# Fitting a minibinder to an FCP1 homology domain

How does a small helical protein grip a surface made mostly of loops? This site on an FCP1 homology domain-containing protein from Burkholderiales mixes nonpolar side chains with hydroxyls, backbone groups and charges. A binder has to cover the greasy parts without stranding polar groups that lose their water.

The target sequence: MKPTKPERQVATPQTRTPRTAGDITSSSTEKLTQDSAPPRRPTVLALDLEFTLISSAVSQIPRPGLFSFLKRCKELFPRIVIFTSVPEGRFREIAKTLTNESVAPDWFLEVEYISWSGATKDLRFIDGCDVEDVLLIDDLASYVHEGQEKQWIAVEAFDPRNSGDLGLGDLTAKLEQRLINTEPLGINS

The starting binder, 64 residues long: SVKELFEKVKDDKELLELGREIIKKNKIKTAAEFSEYILKELGLDENDAILIEIFYALYRNIKA

Co-folded model of the target and the binder:
């Protein structure tokens, strides 16, 4: 399991034990499963910085498609946060640089920054939401906190020497796929 | 690595001042323009990704 549904359906199927002829009514036990509700939609996108959106804090080469990717993220998620090992002051300077060069949208200047510590990016550092509400974008599996692997969307590390880098386009498609069949925003707010 | 190469030159005050003068004189406004200008003026491969990354890093350091 597959906790979802299996047991109750099914109705199975197949095997007919001859219980009683009236057992039809126990068939009503089929089973309206509560698992038919769509899963919760993640509402918080936590973005790594280095080797995900840009090369490094030193060179700050924007990954191809950065502007369009950030614009799409804003359409898909009501809350976006930066979750990086780069200190906040340095991140704010980088965000100003990227917006001044028109490779990040203006809202990136004011994007929420997560203060955190320790060896992994524990999503419990993000206040005001459940861990299940968050998707973490990071190129390093070692940053994924134990027990939170389902919340991780991996991205290939940006290598600026790869002129054909399509990582942000591929990531956009992964995010859109991840949101398919989830509850629409606002249903349970 | 580019980071290691950059660490060797980032505190060269004569190089930084030359970079500032080039930026001002040629009205360079982005790291991309800086990298393109320098590679072209030195007759270097304008598609050399390592050199591009170094000159982006230098420009960012000058503008920091």
């Amino acid at each position: 399991m597959k906790p979802t549904k299996p047991e109750r359906q099914v109705a199975t199927p197949q095997t007919r034990t001859p219980r009683t002829a009236g057992d039809i009514t126990s068939s009503s036990t089929e089973k309206l499963t509560q698992d038919s509700a769509p899963p919760r939609r993640p509402t918080v996108l936590a973005l790594d910085l280095e080797f995900t959106l840009i090369s490094s804090a030193v060179s700050q080469i924007p990954r191809p498609g950065l502007f369009s990717f950030l614009k799409r993220c804003k359409e898909l998620f009501p809350r976006i946060v930066i979750f990086t090992s780069v200190p906040e002051g340095r991140f704010r300077e980088i965000a100003k640089t990227l917006t001044n060069e028109s490779v990040a949208p203006d809202w990136f200047l004011e994007v929420e920054y997560i203060s955190w510590s320790g060896a992994t990016k524990d999503l419990r550092f993000i206040d005001g939401c459940d861990v299940e509400d968050v998707l973490l974008i990071d190129d390093l599996a070692s940053y994924v906190h134990e027990g939170q692997e389902k919340q991780w969307i991996a991205v290939e590390a940006f290598d600026p020497r790869n002129s054909g880098d399509l990582g942000l386009g591929d990531l956009t498609a992964k995010l859109e796929q991840r949101l398919i069949n989830t509850e629409p925003l606002g249903i349970n707010s | 690595s580019v980071k290691e190469l950059f660490e060797k030159v980032k505190d060269d005050k004569e190089l930084l001042e030359l970079g500032r003068e080039i930026i001002k004189k040629n009205k360079i406004k982005t790291a991309a323009e800086f990298s393109e200008y320098i590679l072209k003026e030195l007759g270097l491969d304008e598609n050399d990704a390592i050199l591009i990354e170094i000159f982006y890093a230098l420009y960012r350091n000058i503008k920091a």

All structures and binding effects here are computed, and none has been measured.

At the start, the binder's fourth helix sets A49 against target R161, E53 against target I61, Y56 against target S59 and I61, and A57 against target V58 and S59. Its R60 hydrogen-bonds to the backbone of target S59 and Q60, rests on Q60 and T97, and forms a salt bridge with E101. Elsewhere, binder F6 touches target V58, while binder T30 and A31 meet target E101.

Each variant is made from the running best, and every substitution is in the binder.

## 1. Position 56

Should I expect Y to W at position 56 to boost binding?

Yes, a boost is predicted, and this becomes the running best. Tyrosine lies against target S59 and I61, whereas tryptophan covers I61 and P62, a nonpolar patch that plausibly suits its broader ring. Binder K3 gains contact with target V58, binder I52 meets target R161, and binder E53 hydrogen-bonds to target S59. Binder A31 loses its backbone hydrogen bond to target E101.

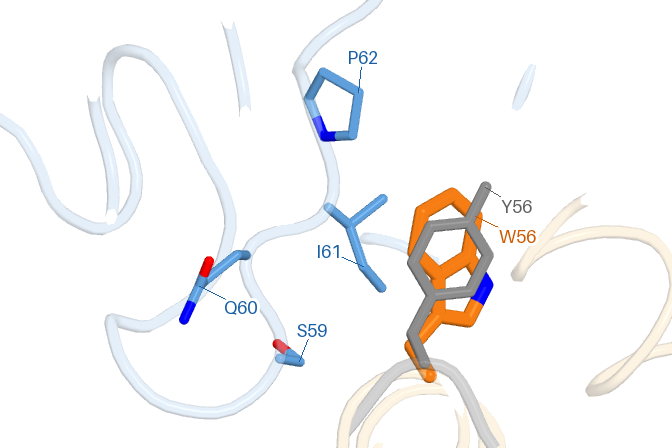
Y to W at position 56, with the old side chain gray, the new one orange, and target S59, Q60, I61 and P62 blue. Here and below, any dashes link polar atoms that lie close in one sampled model; the description keeps to bonds found in a majority of the models.

## 2. Position 3

True or false: compared with the running best, K to E at position 3 changes binding very little.

False; predicted binding improves, and E3 is kept. Both side chains touch target V58 from the first helix. Glutamate also sits near the like charge of target E50, so simple attraction does not explain the gain. A new hydrogen bond between binder E53 and target S56 may contribute.

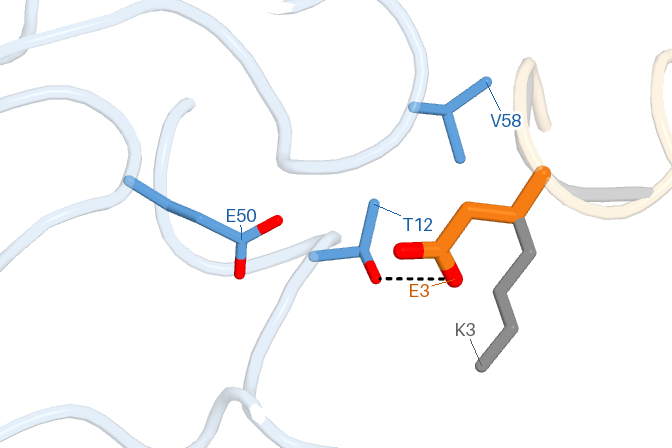
K to E at position 3 near target T12, E50 and V58, with the old binder laid onto the new pose.

## 3. Position 57

Does A to T at position 57 make a stronger binder than the running best, or a weaker one?

A far weaker one is predicted, so A57 stays. Alanine nestles against target V58, but the threonine variant cannot be placed reliably on the target. The space is probably too tight for a branched side chain.

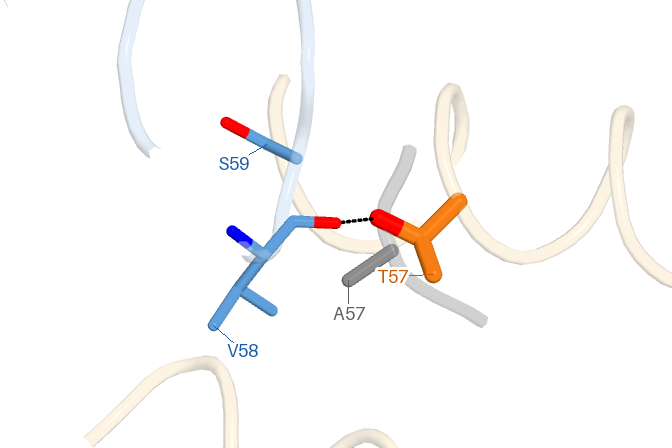
A to T at position 57, with target V58 and S59.

## 4. Position 56

What is the binding consequence of W to L at position 56?

Reduced binding is expected, and W56 stays. Leucine gives up target I61 and P62 for P160, and the binder shifts. Binder A32 and A57 gain contacts, but A49 leaves target R161, and E53 stops resting on target S59 and P160. A broad aromatic ring seems to seat this helix better than a smaller aliphatic group.

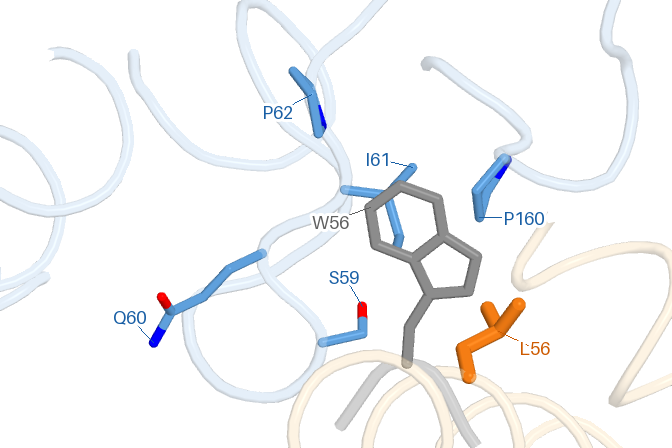
W to L at position 56, with target I61, P62 and P160.

## 5. Positions 1 and 44

Is binding lower or higher after S to N at position 1 and L to E at position 44?

Higher, by prediction, and both are carried forward. Neither loop position holds a steady target contact before or after. The contacts do not explain the gain, and neither substitution can be credited alone.

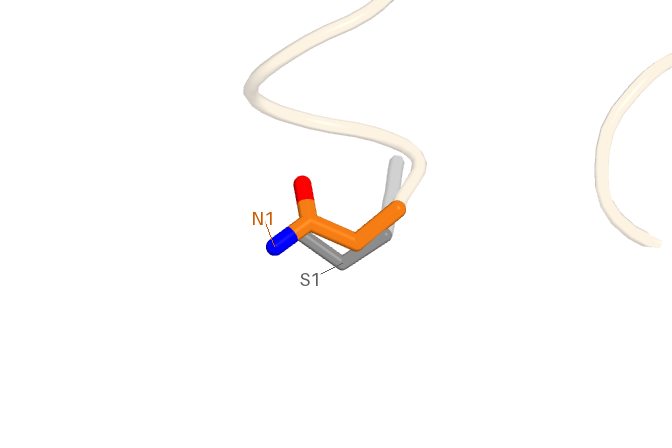
S to N at position 1, with no target residue close enough to draw.

## 6. Position 17

How does the variant with E to K at position 17 stack up against the running best?

Roughly level in predicted binding, so the running best stands. Neither residue engages the target from this spot in the second helix, which may be why reversing the charge is tolerated.

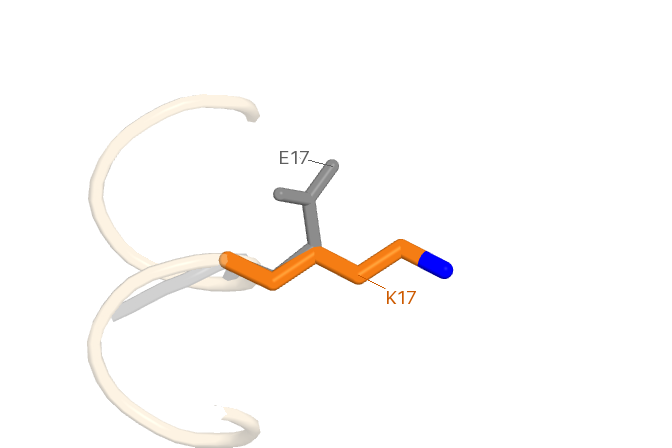
E to K at position 17, with no target residue nearby.

## 7. Positions 13 and 39

Should I expect K to P at position 13, with L to I at position 39, to boost binding?

No, expect a decline; neither is kept. These positions, in the second and third helices, have no lasting target contact in either design. Proline restricts the backbone and isoleucine favors helices less than leucine does, so either might disturb the binder's fold.

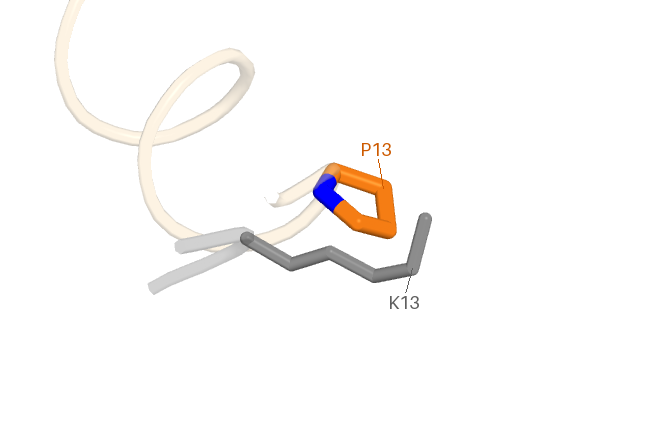
K to P at position 13, with no target residue nearby.

## 8. Position 53

True or false: compared with the running best, E to R at position 53 changes binding very little.

False; modelled binding deteriorates sharply, and E53 stays. Glutamate hydrogen-bonds to target S56 and S59 and lies against S59 and P160. With arginine, no dependable bound arrangement emerges. Its extra bulk, its positive charge or both may be unsuited to this spot.

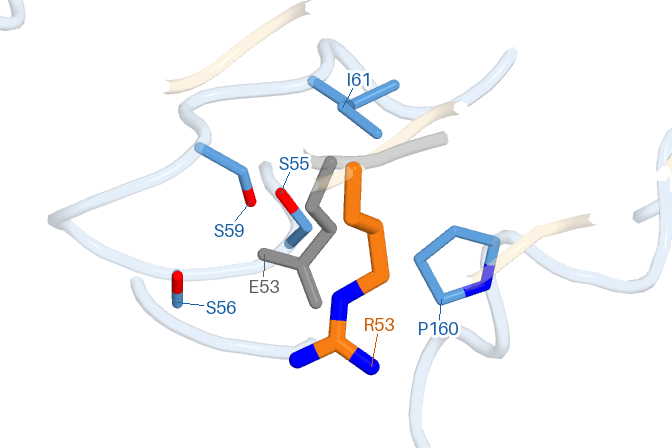
E to R at position 53, with target S55, S56, S59, I61 and P160.

## 9. Position 2

Does V to A at position 2 make a stronger binder than the running best, or a weaker one?

A weaker one is predicted, so V2 stays. Valine reaches target V58 from the first helix, and alanine loses that contact. The likely cost is less nonpolar surface buried around the target's valine.

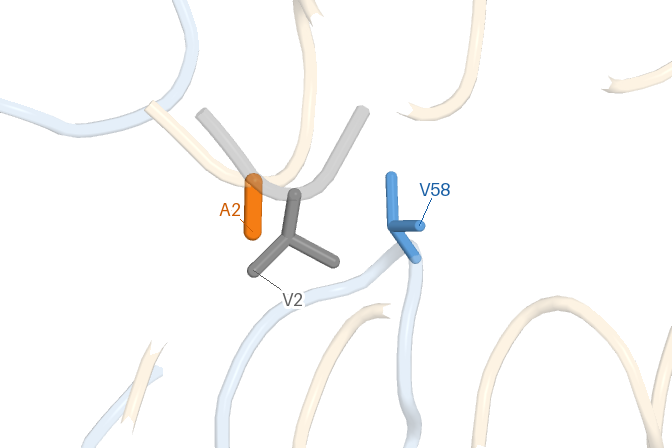
V to A at position 2, with target V58.

## 10. Position 57

What is the binding consequence of A to Y at position 57?

Greatly reduced binding is expected, and alanine remains. Tyrosine loses alanine's contact with target V58 and finds no steady replacement. Binder V2 also leaves V58, and binder E53 loses its hydrogen bonds to target S56 and S59. Together with the threonine result, this suggests that extra bulk here prevents a close approach.

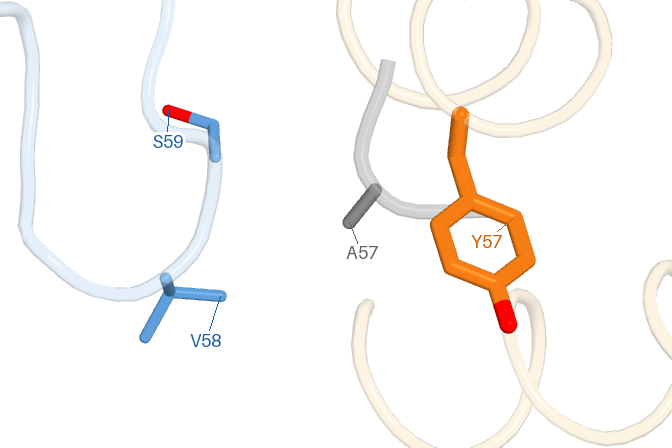
A to Y at position 57, with target V58 and S59.

## 11. Position 60

Is binding lower or higher after R to F at position 60?

Much lower, by prediction, so R60 stays. Arginine bonds to the backbone of target S59 and Q60, lies along Q60 and T97, and pairs with E101. A phenyl ring offers neither hydrogen-bond donors nor charge, which probably explains why this variant finds no convincing placement.

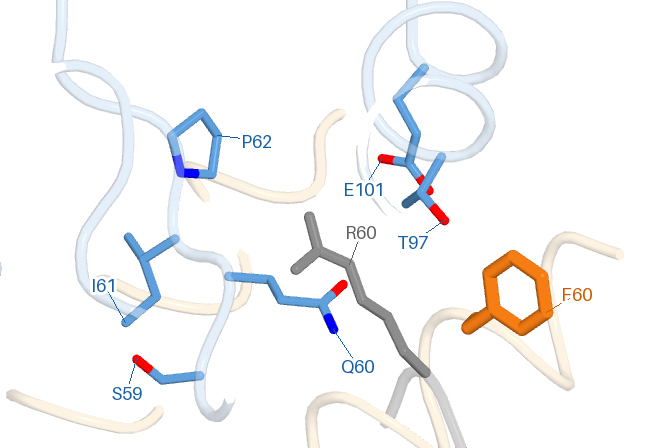
R to F at position 60, with target S59, Q60, T97 and E101.

## 12. Position 53

How does the variant with E to M at position 53 stack up against the running best?

Roughly level in computed binding, and E53 is retained. Methionine forfeits the hydrogen bonds to target S56 and S59, but still touches S59 and P160 and adds F51 and S55. Binder W56 and A57 also meet target S59, while binder R60 leaves target T97. Wider packing apparently makes up for the lost polar bonds.

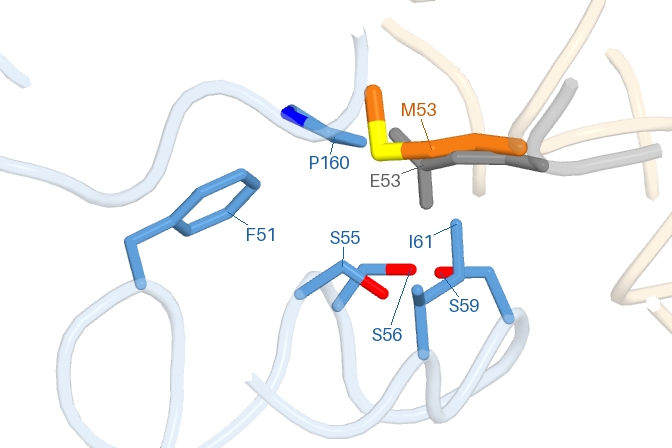
E to M at position 53, with target F51, S55, S56, S59 and P160.

## 13. Positions 13 and 46

Should I expect K to P at position 13, with E to P at position 46, to boost binding?

No, a decline is predicted, and both are dropped. Neither helical position 13 nor loop position 46 steadily touches the target before or after, yet binder V2 loses target V58. A change in backbone shape may be reaching the interface indirectly.

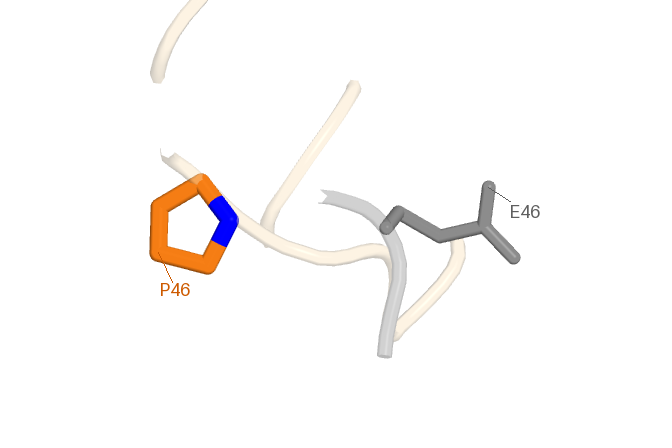
E to P at position 46, with the old binder laid onto the new pose and no target residue nearby.

## 14. Positions 37 and 46

True or false: Y to A at position 37, with E to P at position 46, changes binding very little.

True, as modelled, so the running best stands. Position 37, in the third helix, and position 46 both remain without steady target contacts. Since P46 is tolerated here, suspicion for the earlier paired losses falls on their shared P13, although it is never tested alone.

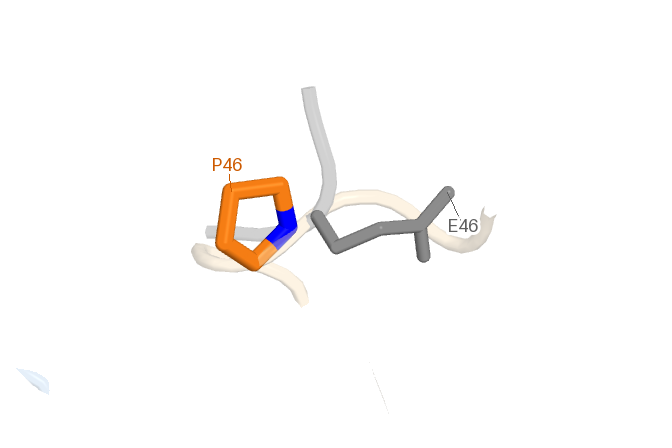
E to P at position 46, with no target residue nearby.

## 15. Positions 11, 17, 46 and 61

Combine D to K at position 11, E to K at positions 17 and 46, and N to H at position 61. Is the binder stronger than the running best, or weaker?

Stronger, by prediction, and all four are carried forward. None has a steady target contact before or after, so contacts leave the gain unexplained. The shift toward positive charge could alter electrostatics within the binder or with the target. K17 alone makes little difference in variant 6, and no single substitution can claim the credit.

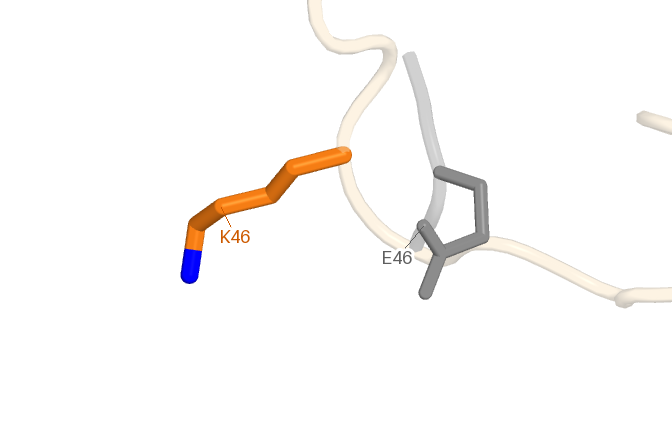
E to K at position 46, with the old binder laid onto the new pose and no target residue nearby.

## 16. Position 53

What is the binding consequence of E to D at position 53?

Greatly reduced binding is predicted, and E53 stays. Aspartate keeps the charge and the hydrogen bonds to target S56 and S59, but no longer packs against S59. Binder W56 trades target P62 for P160 and R161, and binder A57 gains target S59. Binder A49 and R60 lose target R161 and T97, respectively. The shorter side chain may distort the interface to make its bonds. Given that methionine is tolerated, reach and packing seem to matter more than negative charge.

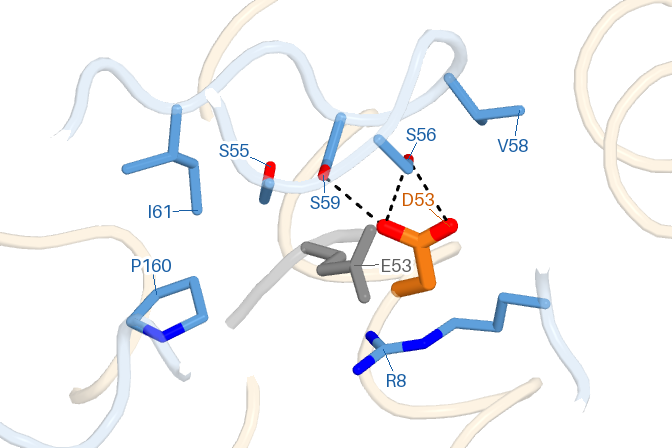
E to D at position 53, with target S55, S56, S59 and P160.

## 17. Position 37

Is binding lower or higher after Y to L at position 37?

Neither; it is predicted to be essentially the same, and Y37 stays. Neither side chain holds onto the target. As the earlier variant containing alanine here also suggests, the ring appears dispensable.

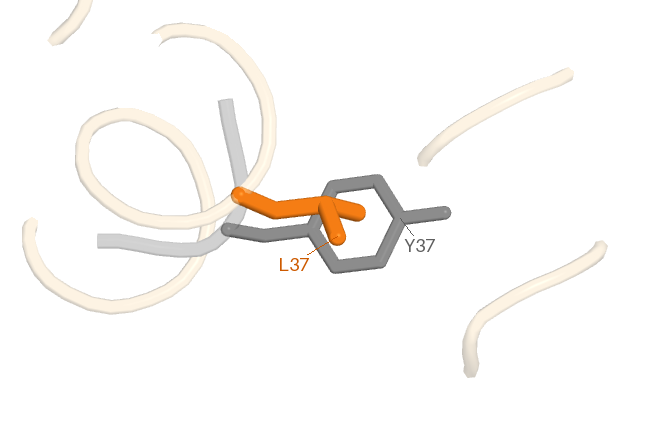
Y to L at position 37, with no target residue nearby.

## 18. Positions 52 and 53

How does the variant with I to F at position 52 and E to S at position 53 stack up against the running best?

Far behind it in predicted binding, and neither is kept. In the running best, I52 rests on target R161 and E53 bonds to target S56 and S59; the variant has no trustworthy bound structure. Serine may be too short, as aspartate seems to be, but crowding by phenylalanine could also be responsible.

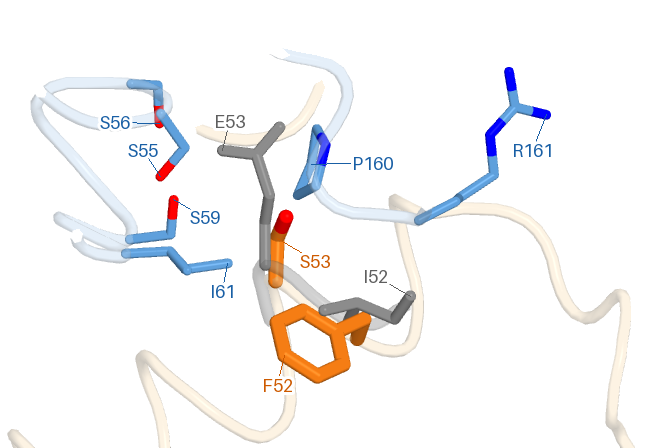
I to F at position 52 and E to S at position 53, laid onto the earlier design's pose, with target S56, S59, P160 and R161.

## The resulting design

Variant 15 is the best overall and is predicted to bind far better than the start. It carries the new residues N1, E3, K11, K17, E44, K46, W56 and H61.

Its sequence: NVEELFEKVKKDKELLKLGREIIKKNKIKTAAEFSEYILKELGEDKNDAILIEIFWALYRHIKA

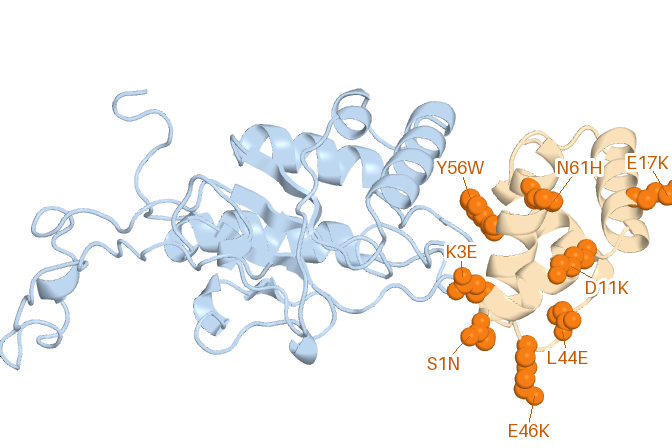
The whole final complex, with the target pale blue, the binder pale orange, and side chains that differ from the start as orange spheres.

## What this target wants

The predictions favor an interface carried by the binder's fourth helix. At position 60 they favor arginine, which can bond to the backbone of target S59 and Q60 while pairing with E101. Position 56 does best with tryptophan over target I61 and P62, and position 57 with a small alanine against target V58. Position 53 suits a flexible side chain of medium length, either glutamate bonding to target S56 and S59 or methionine packing more widely.

Binder A49 and I52 rest on target R161, though neither is varied alone. From the first helix, V2, E3 and F6 gather around target V58, with valine favored over alanine at position 2 and glutamate over lysine at position 3. Grouped substitutions away from the interface can also help, for reasons the contacts do not reveal.

The predictions argue against enlarging position 57, putting leucine at 56, replacing R60 with a nonpolar ring, or placing aspartate or arginine at 53. More tentatively, they also discourage proline at position 13.